# Mutating a nanobody against a Microbacterium three-helix bundle

The target was a three-helix bundle dimerization domain-containing protein from Microbacterium, possibly one domain of it: MSATNPHDEYEALLYATERLLRRFPDVAEEAILQLIAGEVATFDHAKFRDYVPVLVEGRVRRQLQRTARGTAADTLLAS

The starting design was a nanobody (VHH) of 113 residues: DVQLVESGGGLVQPGGSLRLSCAASESFIRGYPMAWYRQGPGEQRELVAVIDDGGDAEYADSVKGRFTISRDNAKNMVYLLMSNLRPEDTAVYYCNRGKSAPWGQGTQVTVSS

Co-folded model of the target and the binder:
């Protein structure tokens, strides 16, 4: 059985949050939570929500990876 | 009711490539995230890849870097390009918008020497 409900989505988002916190330990927890909440909001009207946690995690991860790369590049150029 | 038609499966040698296709009615696919699942012998159906209606994609770790999901919204098509195929990729592949929606018949992929 694989029906999606709000409890399952919430639980999956908690695990996604944990993974993001472990992967980006230098980013403030509040910043990661705000990014997750912002991405979740883009799905407020979705009729099928099976993929919301995985898509949200991917979007936040890619956003954080781009920021880390940009920051490193800027630092390298300034030195 | 709504029908999905998966196609493009077949027998391929390890290291080979296949492109799967999923044709669905506009009402089934337009505006929804779509996904590919697979079910190997004696296994539960598992998520392989997902793509939202804007083209952002995510993949299971076991297929990252080898598989590419894409969609053509004008044609109501979803694709899965599978490269560097391995015997453990052998499964029936299914396309769907969510687990509670009707499933198609799937398309068999067999990777064998």
């Amino acid at each position: 059985m694989s029906a999606t409900n709000p409890h399952d989505e919430y639980e999956a988002l908690l695990y996604a949050t944990e993974r993001l916190l472990r992967r980006f330990p230098d980013v403030a927890e509040e910043a990661i939570l705000q990014l997750i909440a912002g991405e979740v909001a883009t799905f407020d009207h979705a009729k099928f929500r099976d993929y919301v946690p995985v898509l949200v995690e991917g979007r936040v991860r890619r956003q954080l990876q781009r920021t880390a790369r940009g920051t490193a590049a800027d630092t390298l150029l300034a030195s | 009711d709504v029908q999905l038609v998966e196609s493009g499966g077949g027998l391929v040698q390890p290291g080979g490539s296949l492109r799967l296709s999923c044709a669905a009615s506009e009402s089934f696919i337009r505006g929804y995230p779509m996904a590919w699942y697979r079910q190997g012998p004696g296994e539960q159906r598992e998520l392989v890849a997902v793509i939202d209606d804007g083209g952002d994609a995510e993949y299971a770790d076991s297929v990252k870097g080898r598989f590419t999901i894409s969609r053509d919204n004008a044609k109501n098509m979803v694709y899965l390009l599978m490269s560097n195929l391995r015997p453990e990729d052998t499964a029936v592949y299914y396309c769907n918008r969510g687990k509670s929606a009707p499933w198609g018949q799937g398309t068999q992929v067999t990777v064998s020497s």

The site comprised the target's helical residues Y51, V54, L55, G58, R59, R61 and R62, together with M1, K47, F48 and D50 in loops. At the start, binder residues P33, A35, Y37, L47 and V50 surrounded target Y51, while binder D52 and E58 formed salt bridges with the arginines.

All structures and outcomes here were computed, so they are predictions of binding rather than measurements. Numbering is sequential along each chain and follows no antibody scheme. Every mutation was in the binder, and each mutant was built from and compared with the running best, initially the starting design.

## Y32→H/A57→F/R97→H

This mutant ranked lower than the starting design. Binder Y32 in CDR1 had rested against target K47 and F48, R97 in CDR3 against F48, and A57 in CDR2 had grazed R62. The mutant could not be placed reliably, so any explanation is tentative, but histidines may have covered F48 less well.

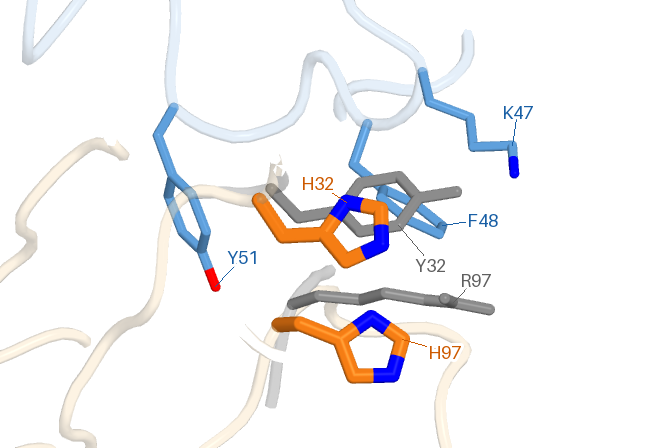
Y32→H and R97→H near target K47, F48 and Y51, with old side chains gray, new ones orange and target residues blue. In every panel, a dashed line is a polar contact in that particular model; the description keeps to bonds found in a majority of the models.

## E58→D/R97→T

The pair was predicted to be harmful. Binder E58 in CDR2 had lain across target V54 and G58 and formed salt bridges with R61 and R62. No dependable binding mode emerged. Aspartate keeps the charge but has less reach, and threonine is much shorter than arginine, so either could have been responsible.

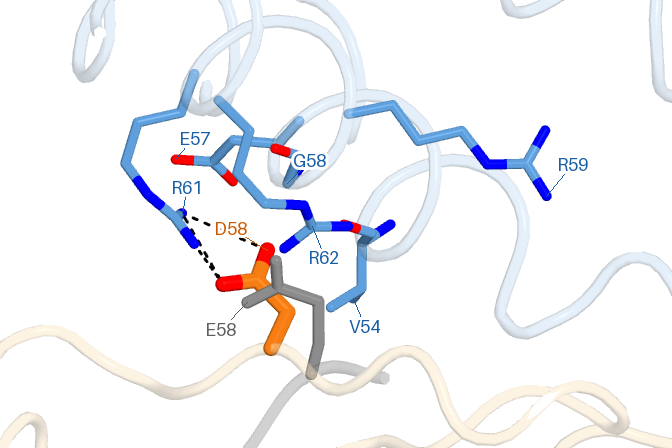
E58→D with target V54, G58, R61 and R62.

## Y32→N/D52→N/D56→E

These mutations ranked higher and became the running best. In CDR2, binder D56 had only brushed target L55, R59 and R62, whereas the longer E56 lay against L55 and R59 and formed salt bridges with both arginines. N52 gave up the salt bridge from D52 to R59, and N32 kept contact with F48 but not K47.

Elsewhere, binder E58 gained contact with target L55 as P33 lost it, and R97 gained a backbone hydrogen bond to Y51. Glutamate's extra reach plausibly helped, although no mutation was tested alone.

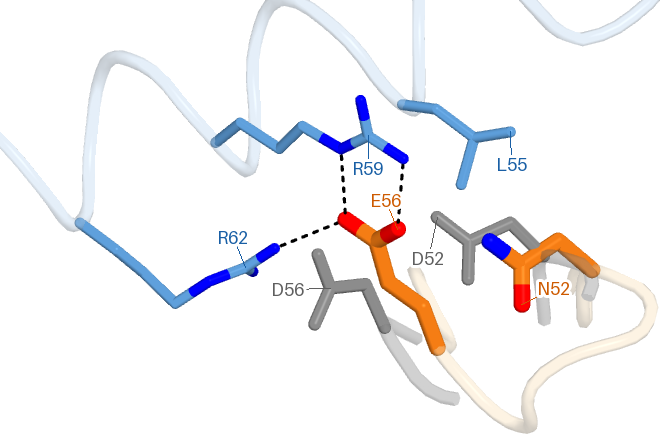
D56→E and D52→N beside target L55, R59 and R62.

## G54→D

This CDR2 mutation was predicted to be harmless, ranking about level, and was not kept. Neither glycine nor aspartate touched the target consistently, and binder E58 lost its contact with target L55. The added charge apparently found no partner.

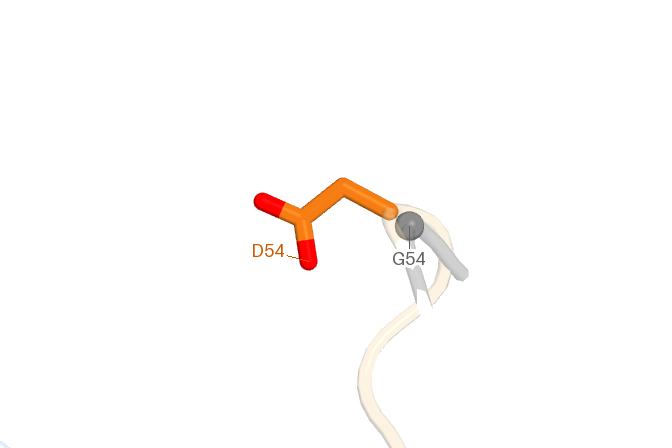
G54→D, with no target residue near enough to be drawn.

## P33→L/R97→S/G98→D

The triple mutant ranked far lower. Binder P33 in CDR1 had contacted target Y51, R97 had covered F48, and G98 in CDR3 had skimmed D50 and Y51. The new complex was too uncertain to interpret. Crowding by leucine, poorer cover of F48 and repulsion between D98 and target D50 were all possible causes.

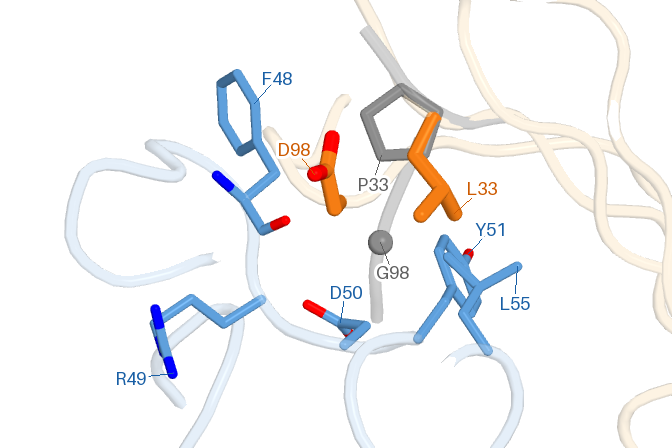
P33→L and G98→D laid onto the earlier design's pose, near target D50, Y51 and L55.

## P33→A/K99→Q

Together these were predicted to be helpful, and both were carried forward. Binder A33 touched target Y51 more lightly than proline had, and just reached L55. In CDR3, Q99 preserved the backbone hydrogen bond that K99 had made to target D50. The contacts did not readily explain the gain.

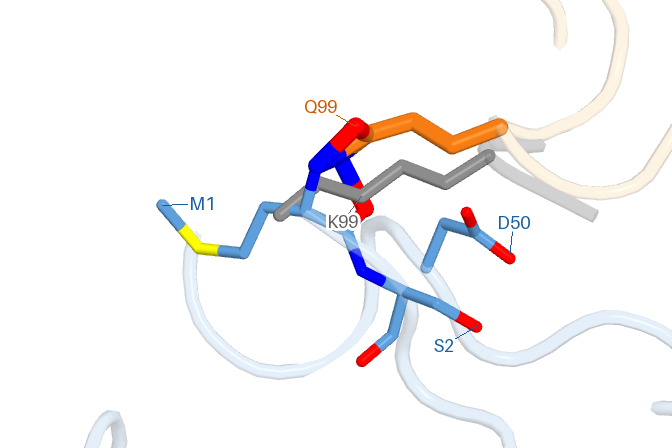
K99→Q near target M1, S2 and D50.

## A35→V/R97→F

A large fall in rank followed. Binder A35 in CDR1 had sat against target Y51, and R97 against F48, but the mutant had no trustworthy placement. Branched valine may have crowded Y51, or a rigid ring may have been a poor substitute for flexible arginine.

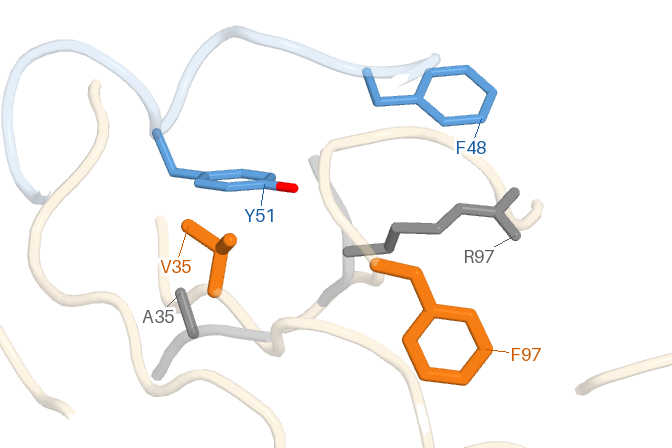
R97→F and A35→V beside target F48 and Y51.

## V50→W

Tryptophan was predicted to be very harmful. Binder V50 in CDR2 had nestled against target Y51 and L55, a nonpolar surface suited to valine. The mutant's position could not be resolved, which suggested too little room for so large a ring.

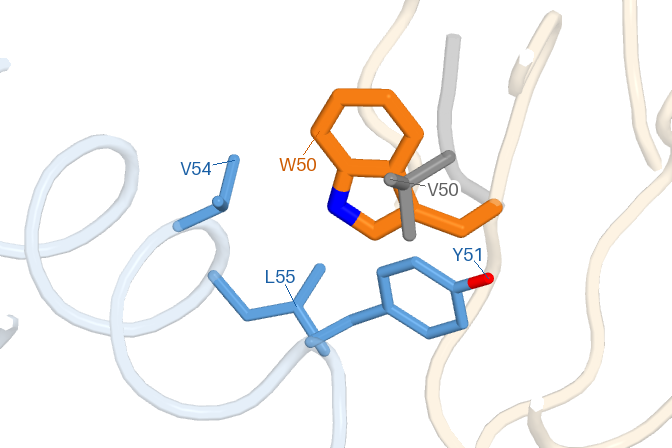
V50→W with target Y51, V54 and L55.

## V50→I/S100→E

This mutant ranked far below the running best. Binder V50 had contacted target Y51 and L55, whereas S100 in CDR3 had no stable partner. Again no reliable complex emerged. Even one extra carbon at position 50 may have been too much, but the new glutamate could also have been to blame.

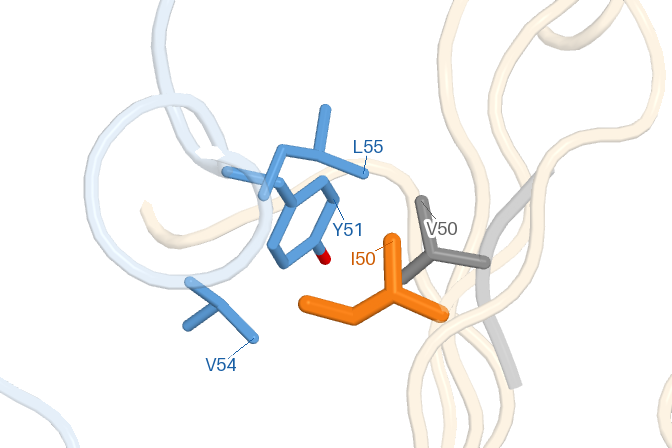
V50→I with target Y51, V54 and L55.

## E58→Q

On its own, this mutation was predicted to be strongly harmful. Binder E58 had spanned target V54, L55 and G58 while pairing with R61 and R62, and the mutant could not be docked with any certainty. Glutamine has nearly the same shape but is neutral, which implied that the negative charge mattered.

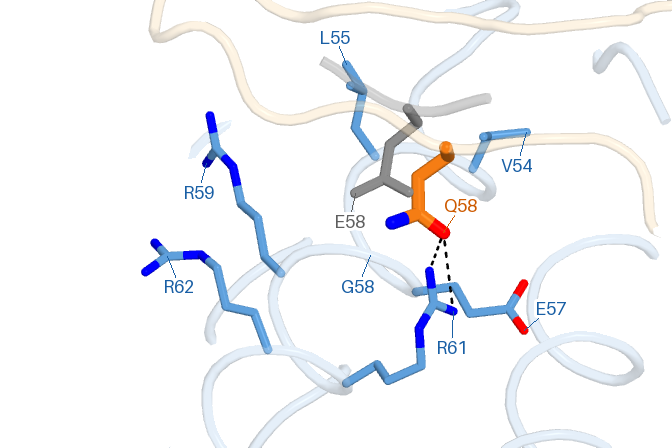
E58→Q among target V54, L55, G58, R61 and R62.

## E58→Y

Tyrosine ranked much lower. It retained contact with target V54 but lost L55, G58 and the salt bridges to R61 and R62. An aromatic ring apparently could not replace the carboxylate.

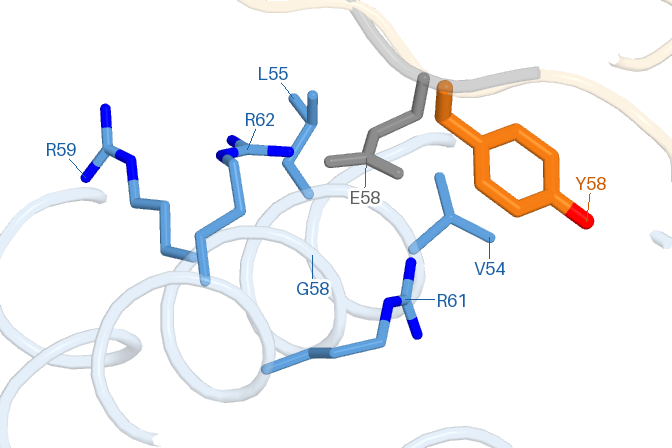
E58→Y among target V54, L55, G58, R61 and R62.

## A35→P/N52→Q/N96→L

The combination was predicted to be severely harmful. Binder A35 had contacted target Y51, N52 had by now settled against L55, and N96 in CDR3 had grazed Y51. The mutant's arrangement was left in doubt. Proline may have distorted the strand, though the other mutations could not be excluded.

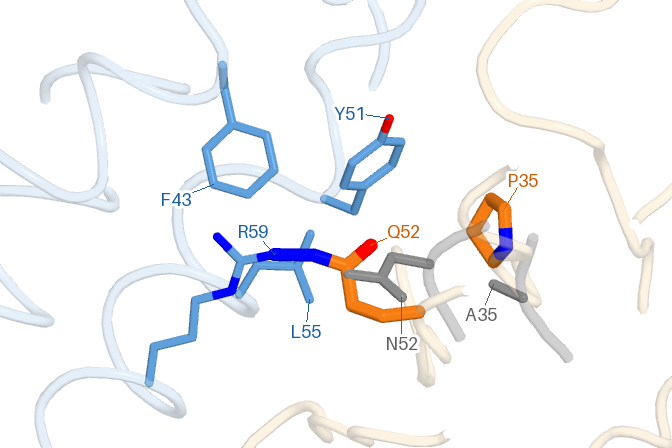
N52→Q and A35→P near target Y51, L55 and R59.

## A101→S

This CDR3 mutation ranked higher and joined the running best. Binder A101 no longer had a consistent target contact, whereas serine lightly touched F48. Meanwhile, R97 lost its backbone hydrogen bond to target Y51. These small shifts left the reason for the gain unclear.

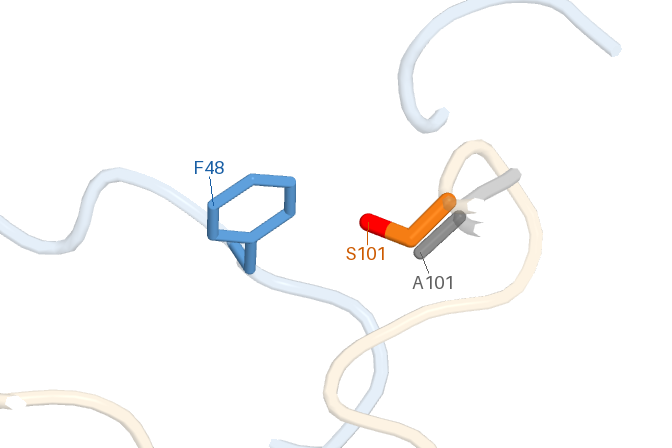
A101→S beside target F48.

## A35→S/N52→D

The double mutant ranked far lower. Binder S35 stayed against target Y51 and added a hydrogen bond to it, while D52 kept L55 and regained the salt bridge to R59. The contacts therefore did not explain the loss. Burying a hydroxyl, or placing another acid near binder E56, may have cost more than the new bonds returned.

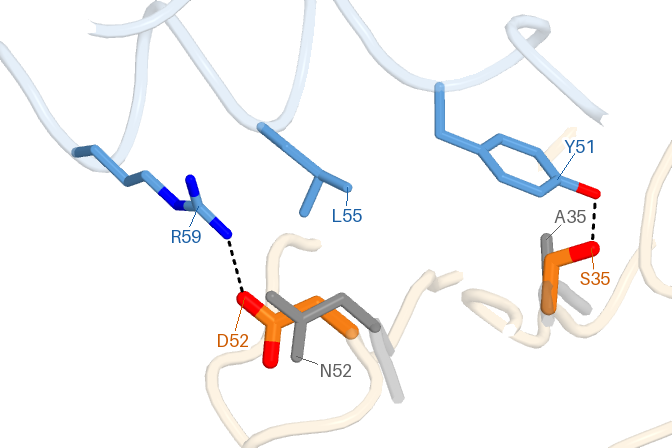
N52→D and A35→S with target Y51, L55 and R59.

## R30→S/G54→D

These were predicted to be harmless but brought no gain, and the running best stood. Position 30 in CDR1 had no lasting target contact with either residue, and binder D54 only brushed target R59. Both positions seemed peripheral.

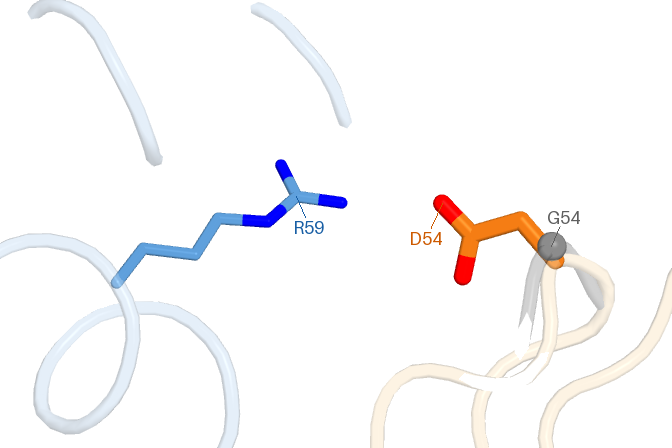
G54→D near target R59.

## N32→Y/E56→D/E58→Y

This mutant dropped far down in rank and yielded no credible complex. Binder N32 had contacted target F48, while E56 and E58 had together engaged R59, R61 and R62. Since E58→Y alone had been very harmful, it was probably enough to account for the result.

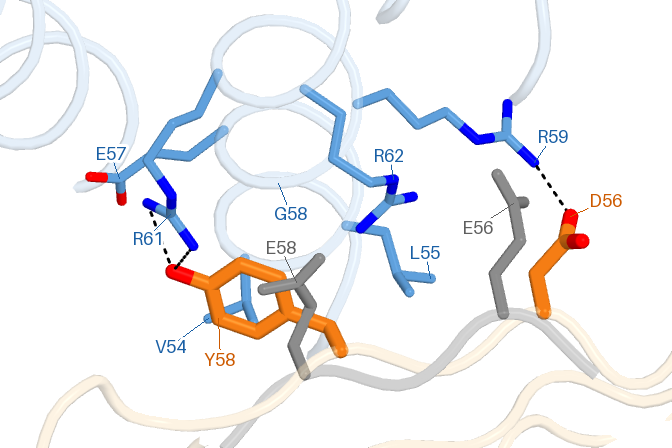
E58→Y and E56→D near target V54, L55, R59, R61 and R62.

## The final design

The best design carried Y32→N/P33→A/D52→N/D56→E/K99→Q/A101→S: DVQLVESGGGLVQPGGSLRLSCAASESFIRGNAMAWYRQGPGEQRELVAVINDGGEAEYADSVKGRFTISRDNAKNMVYLLMSNLRPEDTAVYYCNRGQSSPWGQGTQVTVSS

It ranked far higher than the start, and its interface was predicted with moderate confidence.

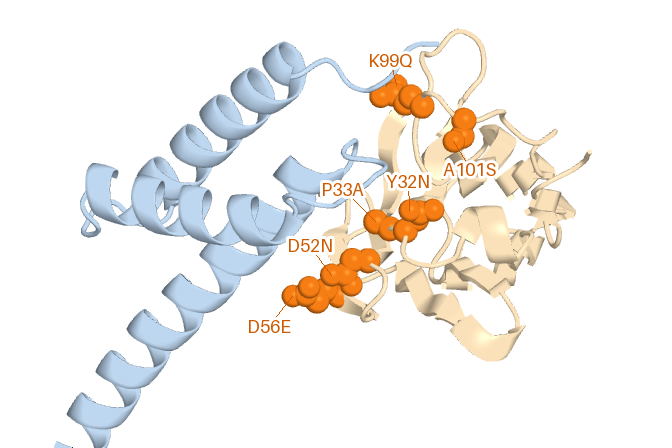
The final complex, with the target pale blue, the binder pale orange and side chains that differ from the start as orange spheres.

## What the target wants from a binder

Around target Y51 and L55, the predictions favored compact side chains: binder A33, A35, V50 and N52. Framework L47 and Y37 completed the enclosure of Y51, with Y37 hydrogen bonding to it, though neither was varied. Backbone hydrogen bonds joined binder N96 and G98 to target Y51, and Q99 to D50. Q99 also contacted target M1.

Against target R59, R61 and R62, the predictions favored glutamates at binder positions 56 and 58, with the clearest evidence for E58. Binder K64 remained near the like-charged R61, an untested liability. Target F48 was covered by binder N32 and R97, and every mutant that replaced R97 ranked lower, although each carried other mutations.

The predictions argued against neutralizing E58, enlarging V50 and, less directly, replacing A35. Extra polar bonds did not ensure a higher rank, and an acid at peripheral binder position 54 offered no predicted benefit.